User: The target is the phage head morphogenesis domain-containing protein from Parvibium lacunae.

Target sequence: MINGISQSKAICQPKSMGIGLLDSQSKSIPTFNLFETEPWLLDVAKKAINNFHIPWHCDDALIAETKKEAIRCLAAGVRSKSFLNELVPKVFKTKRDATHGIAKITSCGHEAINLYRLAEIGEKRFVWRYCELLCDFPEHSKLDGKEFSLNKGHKGEFPSSRYGCRCRGSIRMPT

Starting nanobody, numbered sequentially along the chain: DVQLQASGGGSVQAGGSLRLSCVASQNLGDFAIMGWYRQVPGSQRERVALISDSGIAYAGSVEGRFTISRDNAKNSIYLQMNNLKPEDSAVYYCRAEFFGSYWGQGTQVTVSS

Predicted complex (target, then binder):
């Protein structure tokens, strides 16, 4: 039985865009809106989420509405609330599981923005940061701390670019 | 694999015009955002102009003088640069982004006073 201590101490830090805020955040989290000053960042997140393959066993209409909700939550820096009723019990047994399901979608948008911003500041490579407690892919632990090109990633895969991945790219250490 | 080929740079006197082109090896609709950046030696790369499905953004120093556009049939974006100033002298890079970040090799623009 997995001790709740290890899961309550997830090593994935909240991003400046509030990705950790979707996992266990309080309802009174302040709104942060980078999109008023850098509106193109929302286009980056929208493209990522809209092209994201979500492997749920439900109709395409519910997938599309869920992507719209995820984009809204990402843009406003909030968690989904009443929309979870559309997913429970159809897709998930509990609202907690539905919250985590949406977080996997918003993680895709947040990381697309993060990688865009790394390249914006002149980085050509990133360091893969494995999120042990949140990422569904234990094989990504082998990538932790390794550098990858911002144009190719790891064999075309990037952190959070596959549903269930919660890994992040971080800045290279200067030499 | 995505390739971006930038061209159209050159030397021009102040007040002149140049048009930069960037050809992508694939459909422009595959990218979330595309744009032009410039860099002088010893400085950080500067965002000049961006184009996305939602619109266009310019750096304040070039607004009104530069125009970004795209031609999906030719897989190309362009930067029309009018009323060029010596401070516009830089290597100009095109960029395309969708998770992967892709950069052209740059094209030199030199504006003499």
């Amino acid at each position: 039985m997995i001790n709740g201590i290890s899961q309550s101490k997830a090593i994935c830090q909240p991003k400046s865009m509030g990705i950790g805020l979707l996992d266990s955040q309080s309802k009174s989290i302040p709104t942060f809106n980078l999109f008023e000053t850098e509106p193109w960042l929302l286009d980056v997140a929208k493209k990522a989420i809209n092209n994201f393959h979500i492997p749920w066993h439900c109709d395409d209409a519910l997938i599309a509405e869920t992507k719209k909700e995820a984009i809204r939550c990402l843009a406003a820096g909030v968690r989904s609330k009443s929309f979870l009723n559309e997913l429970v019990p159809k897709v998930f047994k509990t609202k907690r599981d539905a919250t985590h399901g949406i977080a996997k979608i918003t993680s895709c948008g947040h990381e697309a923005i993060n990688l865009y911003r790394l390249a914006e500041i002149g980085e050509k490579r990133f360091v893969w940061r494995y999120c042990e407690l949140l990422c569904d892919f234990p094989e990504h632990s082998k990538l932790d701390g390794k550098e990858f090109s911002l144009n190719k990633g790891h064999k075309g895969e990037f952190p959070s670019s596959r549903y269930g991945c919660r890994c992040r790219g971080s800045i290279r250490m200067p030499t | 694999d995505v390739q971006l080929q930038a061209s159209g740079g050159g030397s021009v006197q102040a007040g002149g015009s140049l048009r930069l082109s960037c050809v992508a090896s694939q459909n422009l609709g595959d990218f979330a955002i595309m744009g032009w950046y410039r860099q002088v030696p010893g400085s950080q790369r500067e965002r000049v102009a961006l184009i996305s499905d939602s619109g266009i953004a310019y750096a304040g120093s070039v607004e009104g003088r530069f125009t970004i556009s795209r031609d999906n049939a030719k897989n190309s974006i362009y930067l029309q640069m009018n009323n060029l100033k010596p401070e516009d002298s830089a290597v100009y890079y095109c960029r395309a982004e969708f998770f992967g970040s892709y950069w052209g090799q740059g094209t030199q623009v030199t504006v003499s006073s």

Model: All structures and effects here come from comparing computed models of the complex, not from measurements.

User: What does F31G+S101A do in the first trial?

Model: Predicted binding is far weaker, with no reliable pose. Originally, Phe31 in CDR1 grazes the target's Lys47, and Ser101 in CDR3 shares a backbone hydrogen bond with the target's Leu150. Glycine may loosen CDR1, but neither swap can be blamed individually.

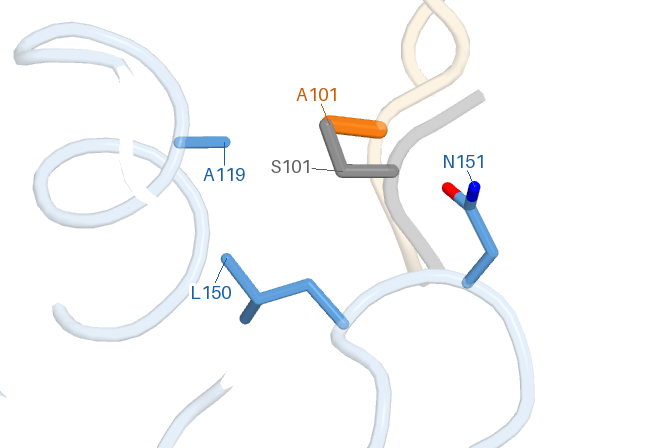
S101A is shown near the target's Ala119, Leu150 and Asn151, with the old side chain gray, the new one orange and target residues blue. In every panel, a dashed line is a polar contact in that particular model; only those that persist from model to model count as bonds in the text.

User: What about D30Q+A32I, both in CDR1?

Model: The pair is predicted to diminish binding sharply, leaving the binder's placement uncertain. In the parent sequence, Ala32 rests against the target's Lys47 and Asp30 only brushes it. Branched isoleucine may crowd the site, or the lost negative charge may matter.

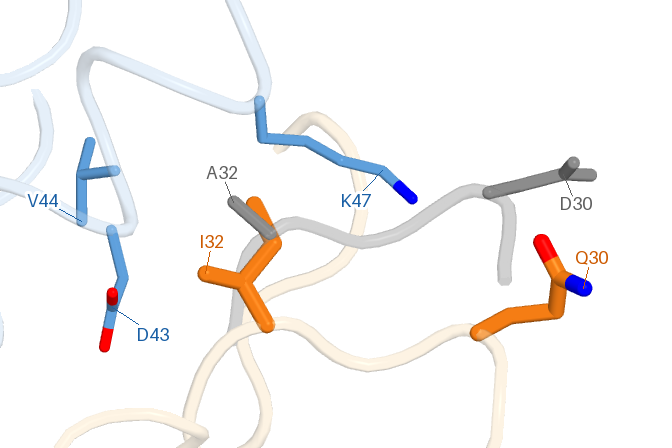
D30Q+A32I is shown with the target's Asp43, Val44 and Lys47.

User: And S54K, in CDR2?

Model: Predicted binding is much weaker, and no dependable pose emerges. Ser54 hydrogen-bonds to the target's Asp43. Lysine could in principle pair with that acid, but its long chain probably cannot reproduce the close fit of a short hydroxyl.

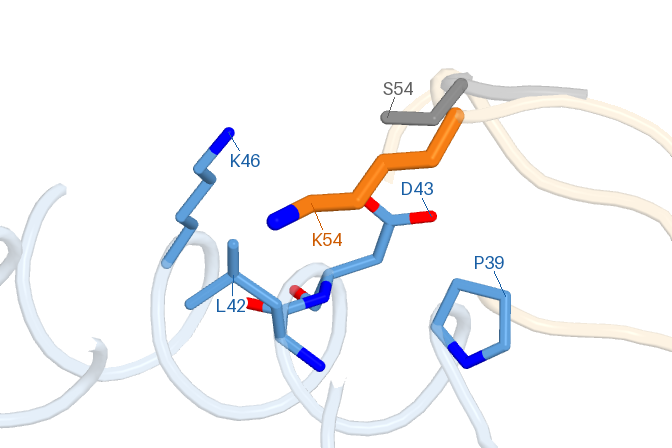
S54K is laid onto the earlier pose, beside the target's Pro39, Leu42, Asp43 and Lys46.

User: How does I33N fare?

Model: It is predicted to diminish binding greatly, with no credible docking. Ile33 in CDR1 lies against the target's Trp40 and Tyr116. A polar amide is likely a poor substitute for hydrocarbon between those rings.

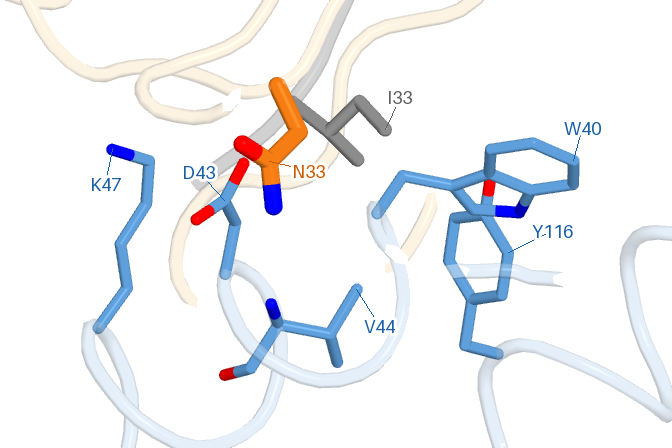
I33N appears among the target's Trp40, Asp43, Val44, Lys47 and Tyr116.

User: What happens with G29F+Y102I?

Model: Predicted binding is weaker. In CDR1, Phe29 keeps glycine's backbone hydrogen bond to the target's Lys47. In CDR3, Tyr102 leans on the target's Asn151, which isoleucine hardly reaches. The binder's Phe99 gains contact with the target's Ser160. Losing the tyrosine ring is a plausible cause, though this trial cannot separate the swaps.

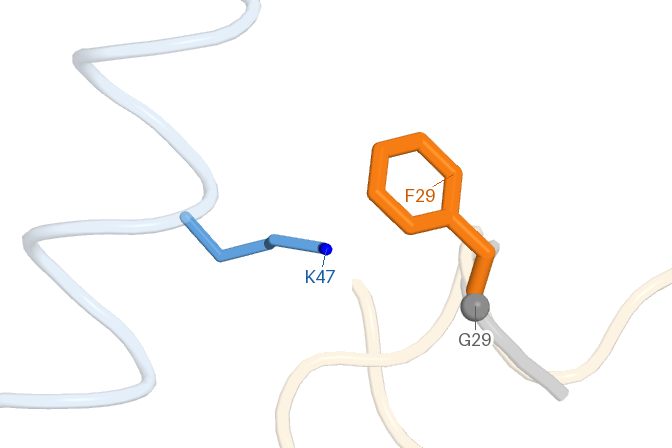
G29F is shown beside the target's Lys47.

User: What does A32K do on its own?

Model: Predicted binding becomes far weaker, without a trustworthy pose. A long, positive side chain replaces the methyl group that touches the target's Lys47, so crowding and charge repulsion are both possible.

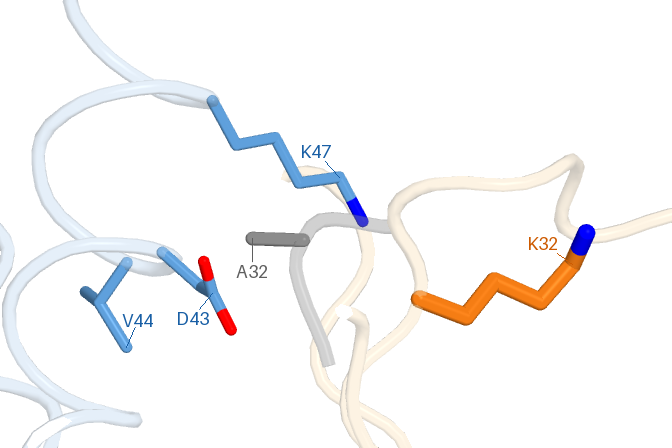
A32K is shown with the target's Asp43, Val44 and Lys47.

User: And S54Y?

Model: This swap is predicted to diminish binding severely, and the complex has no convincing arrangement. Tyrosine retains a hydroxyl but holds it much farther out than Ser54 does when bonding to the target's Asp43. Together with lysine, it suggests that this position needs a small residue.

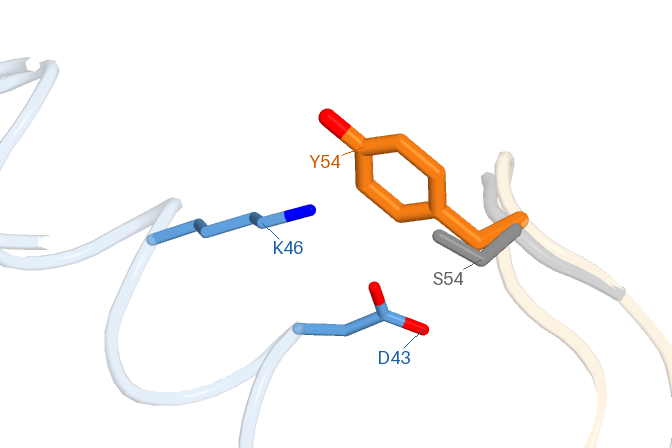
S54Y is overlaid on the earlier pose, near the target's Asp43 and Lys46.

User: What about its neighbor, G55V?

Model: It is predicted to boost binding. Gly55 has no stable contact, whereas valine settles against the target's Pro39 and Trp40. The backbones of the binder's Asp53 and Ser54 also gain hydrogen bonds to the target's Asp43. Valine probably covers a nonpolar patch while steadying CDR2. G55V joins the parent sequence.

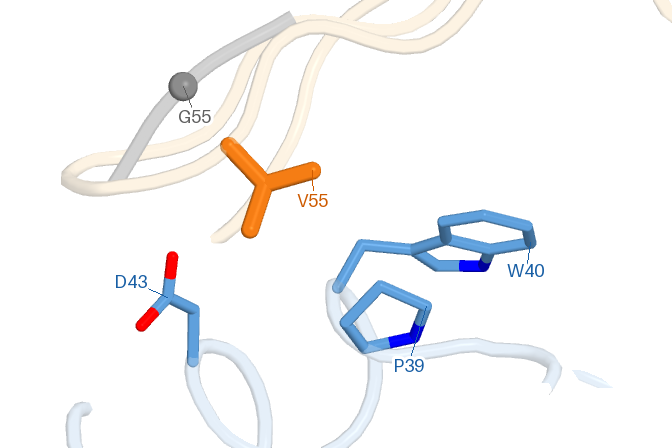
G55V is shown with the target's Pro39, Trp40 and Asp43.

User: How does M34V compare with that parent sequence?

Model: Predicted binding is stronger, so M34V is kept too. Neither methionine nor valine at this CDR1 position makes lasting contact with the target, although the binder's Ser52 now touches the target's Trp40. The effect may be indirect, through packing inside the nanobody; the contacts do not settle it.

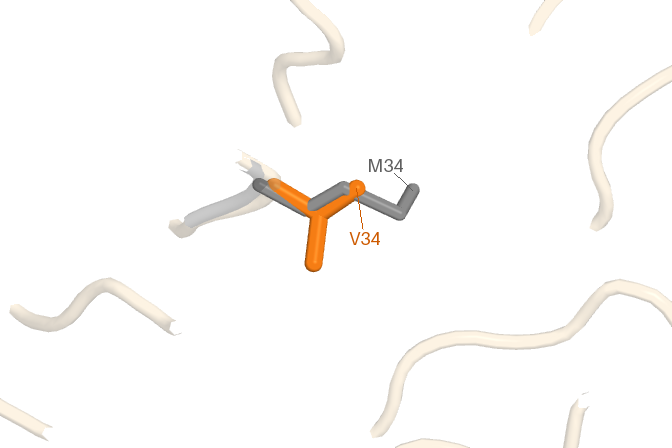
M34V is shown with no target residue close enough to draw.

User: What does Y102D do?

Model: Predicted binding is much weaker. Tyr102 lies against the target's Asn151 and by now hydrogen-bonds to its backbone; aspartate does neither, probably being too short. The pose shifts. The binder's Arg95 loses its bonds to the target's Tyr116 and Glu120, and Ser52 leaves Trp40. New contacts, from the binder's Arg47 to Glu38 and from its Phe98 to Leu115 and Tyr116, do not compensate.

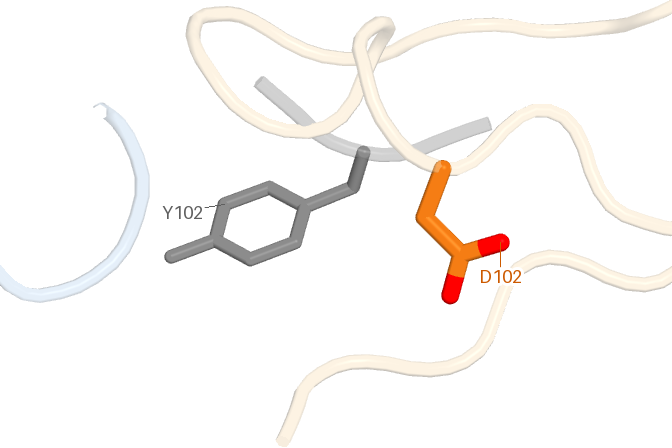
Y102D is shown with the old binder laid onto the new pose and no target residue near enough to draw.

User: What about I33V+G100A?

Model: Together they are predicted to boost binding. Ile33 touches the target's Trp40, Val44 and Tyr116, while the smaller, still nonpolar valine keeps only Tyr116. In CDR3, Gly100 skims the target's Leu150, Asn151 and Phe158, whereas alanine sits firmly against the latter two. Its methyl may fill a gap, but neither swap is tested alone. Both enter the parent sequence.

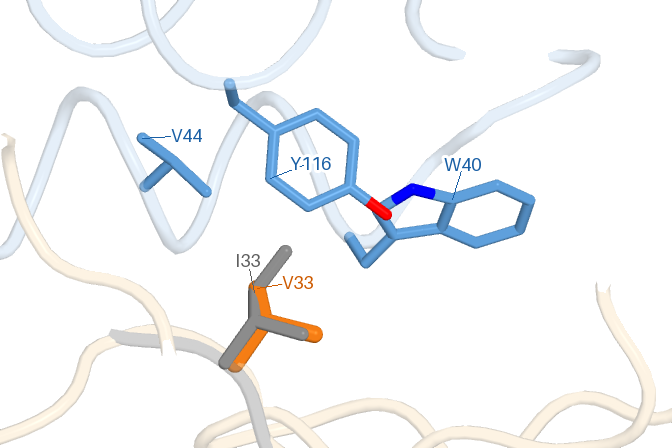
I33V is shown with the target's Trp40, Val44 and Tyr116.

User: And R95L, in CDR3?

Model: Predicted binding is weaker. Arg95 forms a salt bridge with the target's Glu120, hydrogen-bonds to the Tyr116 backbone and lies along Tyr116 and Ala119. Leucine merely grazes Tyr116. The binder's Arg47, Asp53 and Glu97 gain polar links to the target's Glu38, Lys47 and Tyr116, respectively, but these apparently cannot replace arginine's reach and charge.

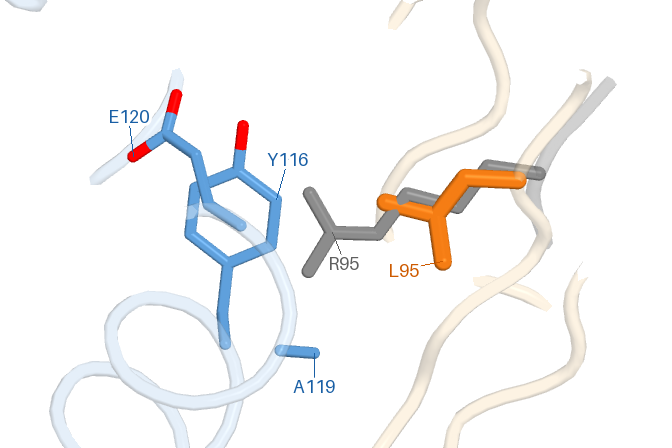
R95L is shown with the target's Tyr116, Ala119 and Glu120.

User: How does F98V+Y102N turn out?

Model: It is predicted to diminish binding greatly. Phe98 in CDR3 covers the target's Lys47 and Ala48, while valine only brushes Val44. Asn102 loses tyrosine's hold on the target's Asn151. Despite some new contacts elsewhere, the binder's Arg95 loses its Glu120 salt bridge, Phe99 leaves Cys108 and Ser52 leaves Trp40. Removing both rings may unseat CDR3, with each swap's share unknown.

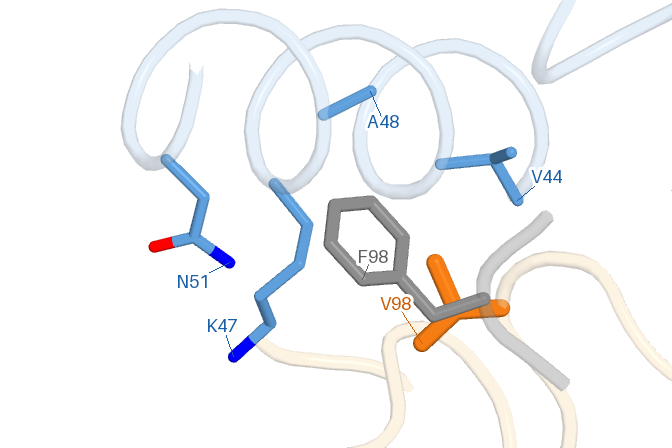
F98V is shown with the target's Val44, Lys47, Ala48 and Asn51.

User: What about F98W+S101A?

Model: Predicted binding is again far weaker. Tryptophan preserves Phe98's contacts with the target's Lys47 and Ala48, but Ala101 lacks serine's backbone bond to the target's Leu150. The binder's Arg95 and Phe99 also lose Glu120 and Cys108, respectively. Alanine has the same backbone groups as serine, so the loop has probably moved, and either swap could be responsible.

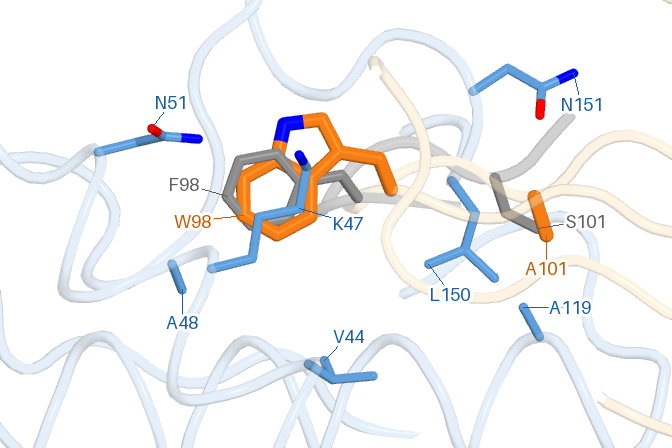
F98W+S101A is shown with the target's Val44, Lys47, Ala48, Asn51, Ala119, Leu150 and Asn151.

User: What happens with A32L+R95S?

Model: The pair is predicted to diminish binding sharply. Leu32 touches the target's Val44 and Lys47, as alanine now does, so a larger residue can be accommodated there. Ser95 keeps none of arginine's contacts. Although polar links form elsewhere, the binder's Tyr37 loses its hydrogen bond to Tyr116, and Phe98 leaves Lys47 and Ala48. Given R95L, losing arginine likely contributes, but leucine may too.

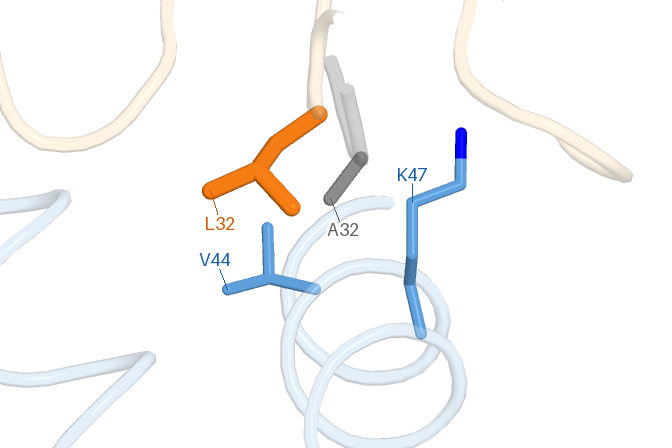
A32L is shown with the target's Val44 and Lys47.

User: And S52G, in CDR2?

Model: Predicted binding is weaker. Ser52 rests against the target's Trp40 and Asp43 and hydrogen-bonds to the latter; glycine scarcely contacts Asp43. The binder's Val55 backbone picks up a bond to Asp43 and its Arg47 pairs with Glu38, but Arg95 loses the Glu120 salt bridge. The hydroxyl probably helps position the loop.

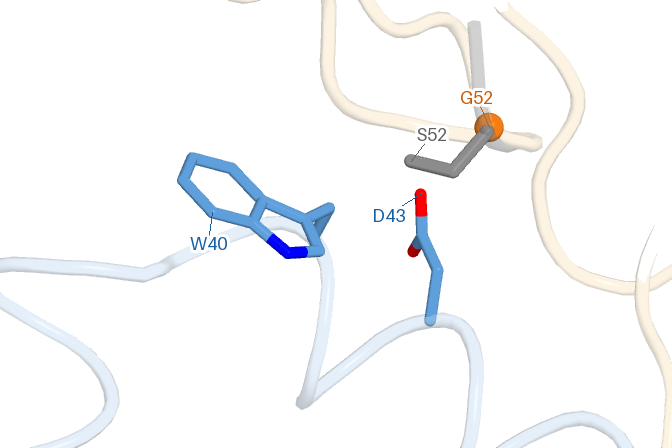
S52G is shown with the target's Trp40 and Asp43.

User: What does D53Y do?

Model: Predicted binding is much weaker, with no reliable placement. Asp53 bonds to the target's Asp43 through its backbone, which tyrosine could also do, so that contact does not explain the result. The ring may disturb the CDR2 turn, or the lost charge may matter.

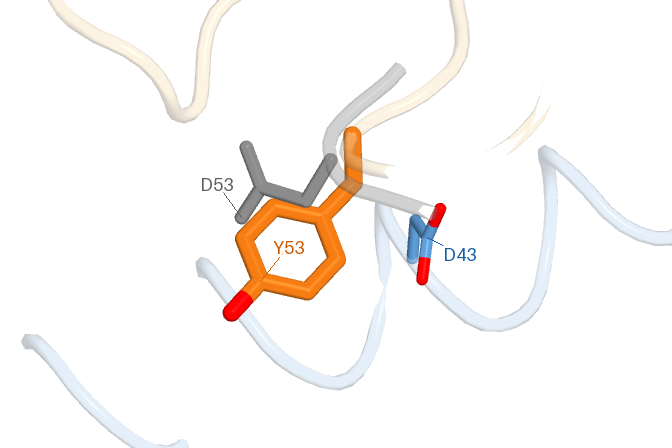
D53Y is laid onto the earlier pose, beside the target's Asp43.

User: Which design is best overall?

Model: The parent sequence carrying I33V+M34V+G55V+G100A. Its predicted binding is far stronger than that of the starting nanobody, and its interface is modelled with confidence.

Final sequence: DVQLQASGGGSVQAGGSLRLSCVASQNLGDFAVVGWYRQVPGSQRERVALISDSVIAYAGSVEGRFTISRDNAKNSIYLQMNNLKPEDSAVYYCRAEFFASYWGQGTQVTVSS

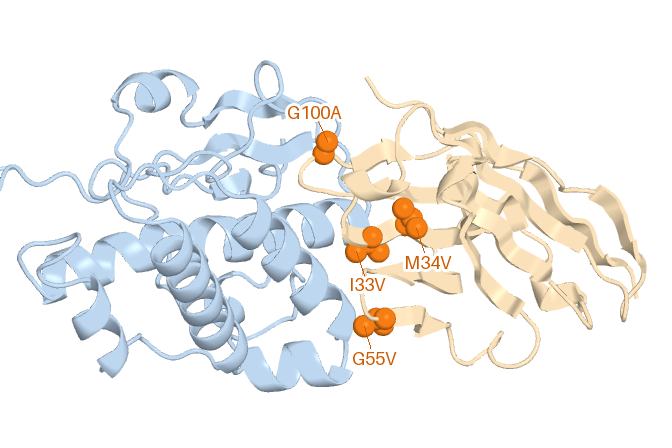
The final complex shows the target in pale blue, the binder in pale orange and side chains that differ from the start as orange spheres.

User: What does this target want from a binder?

Model: The predictions favor small residues in CDR2 around the target's Asp43: serines at 52 and 54 for hydrogen bonding, Asp53 retained, and Val55 covering the target's Pro39 and Trp40. In CDR1, they favor compact nonpolar residues, with Ala32 against the target's Val44 and Lys47, Val33 against Tyr116, and Val34 away from the interface.

In CDR3, they favor long, positive Arg95 facing the target's Glu120 and aromatic Tyr102 against Asn151. The best design also places Phe98 on the target's Lys47 and Ala48, Ala100 on Asn151 and Phe158, and the Ser101 backbone against Leu150, though these positions are only changed in pairs. The binder's Phe99 fills a largely nonpolar patch including Ala112, Leu115 and Phe158, while framework residues Tyr37 and Arg47 engage Glu120; none of these three is varied.

The predictions disfavor lysine at binder position 32, asparagine at 33, glycine at 52, large side chains at 53 or 54, and shorter replacements for Arg95 or Tyr102. New contacts elsewhere deserve caution, since they repeatedly accompany weaker predicted binding when the salt bridge between Arg95 and the target's Glu120 is lost.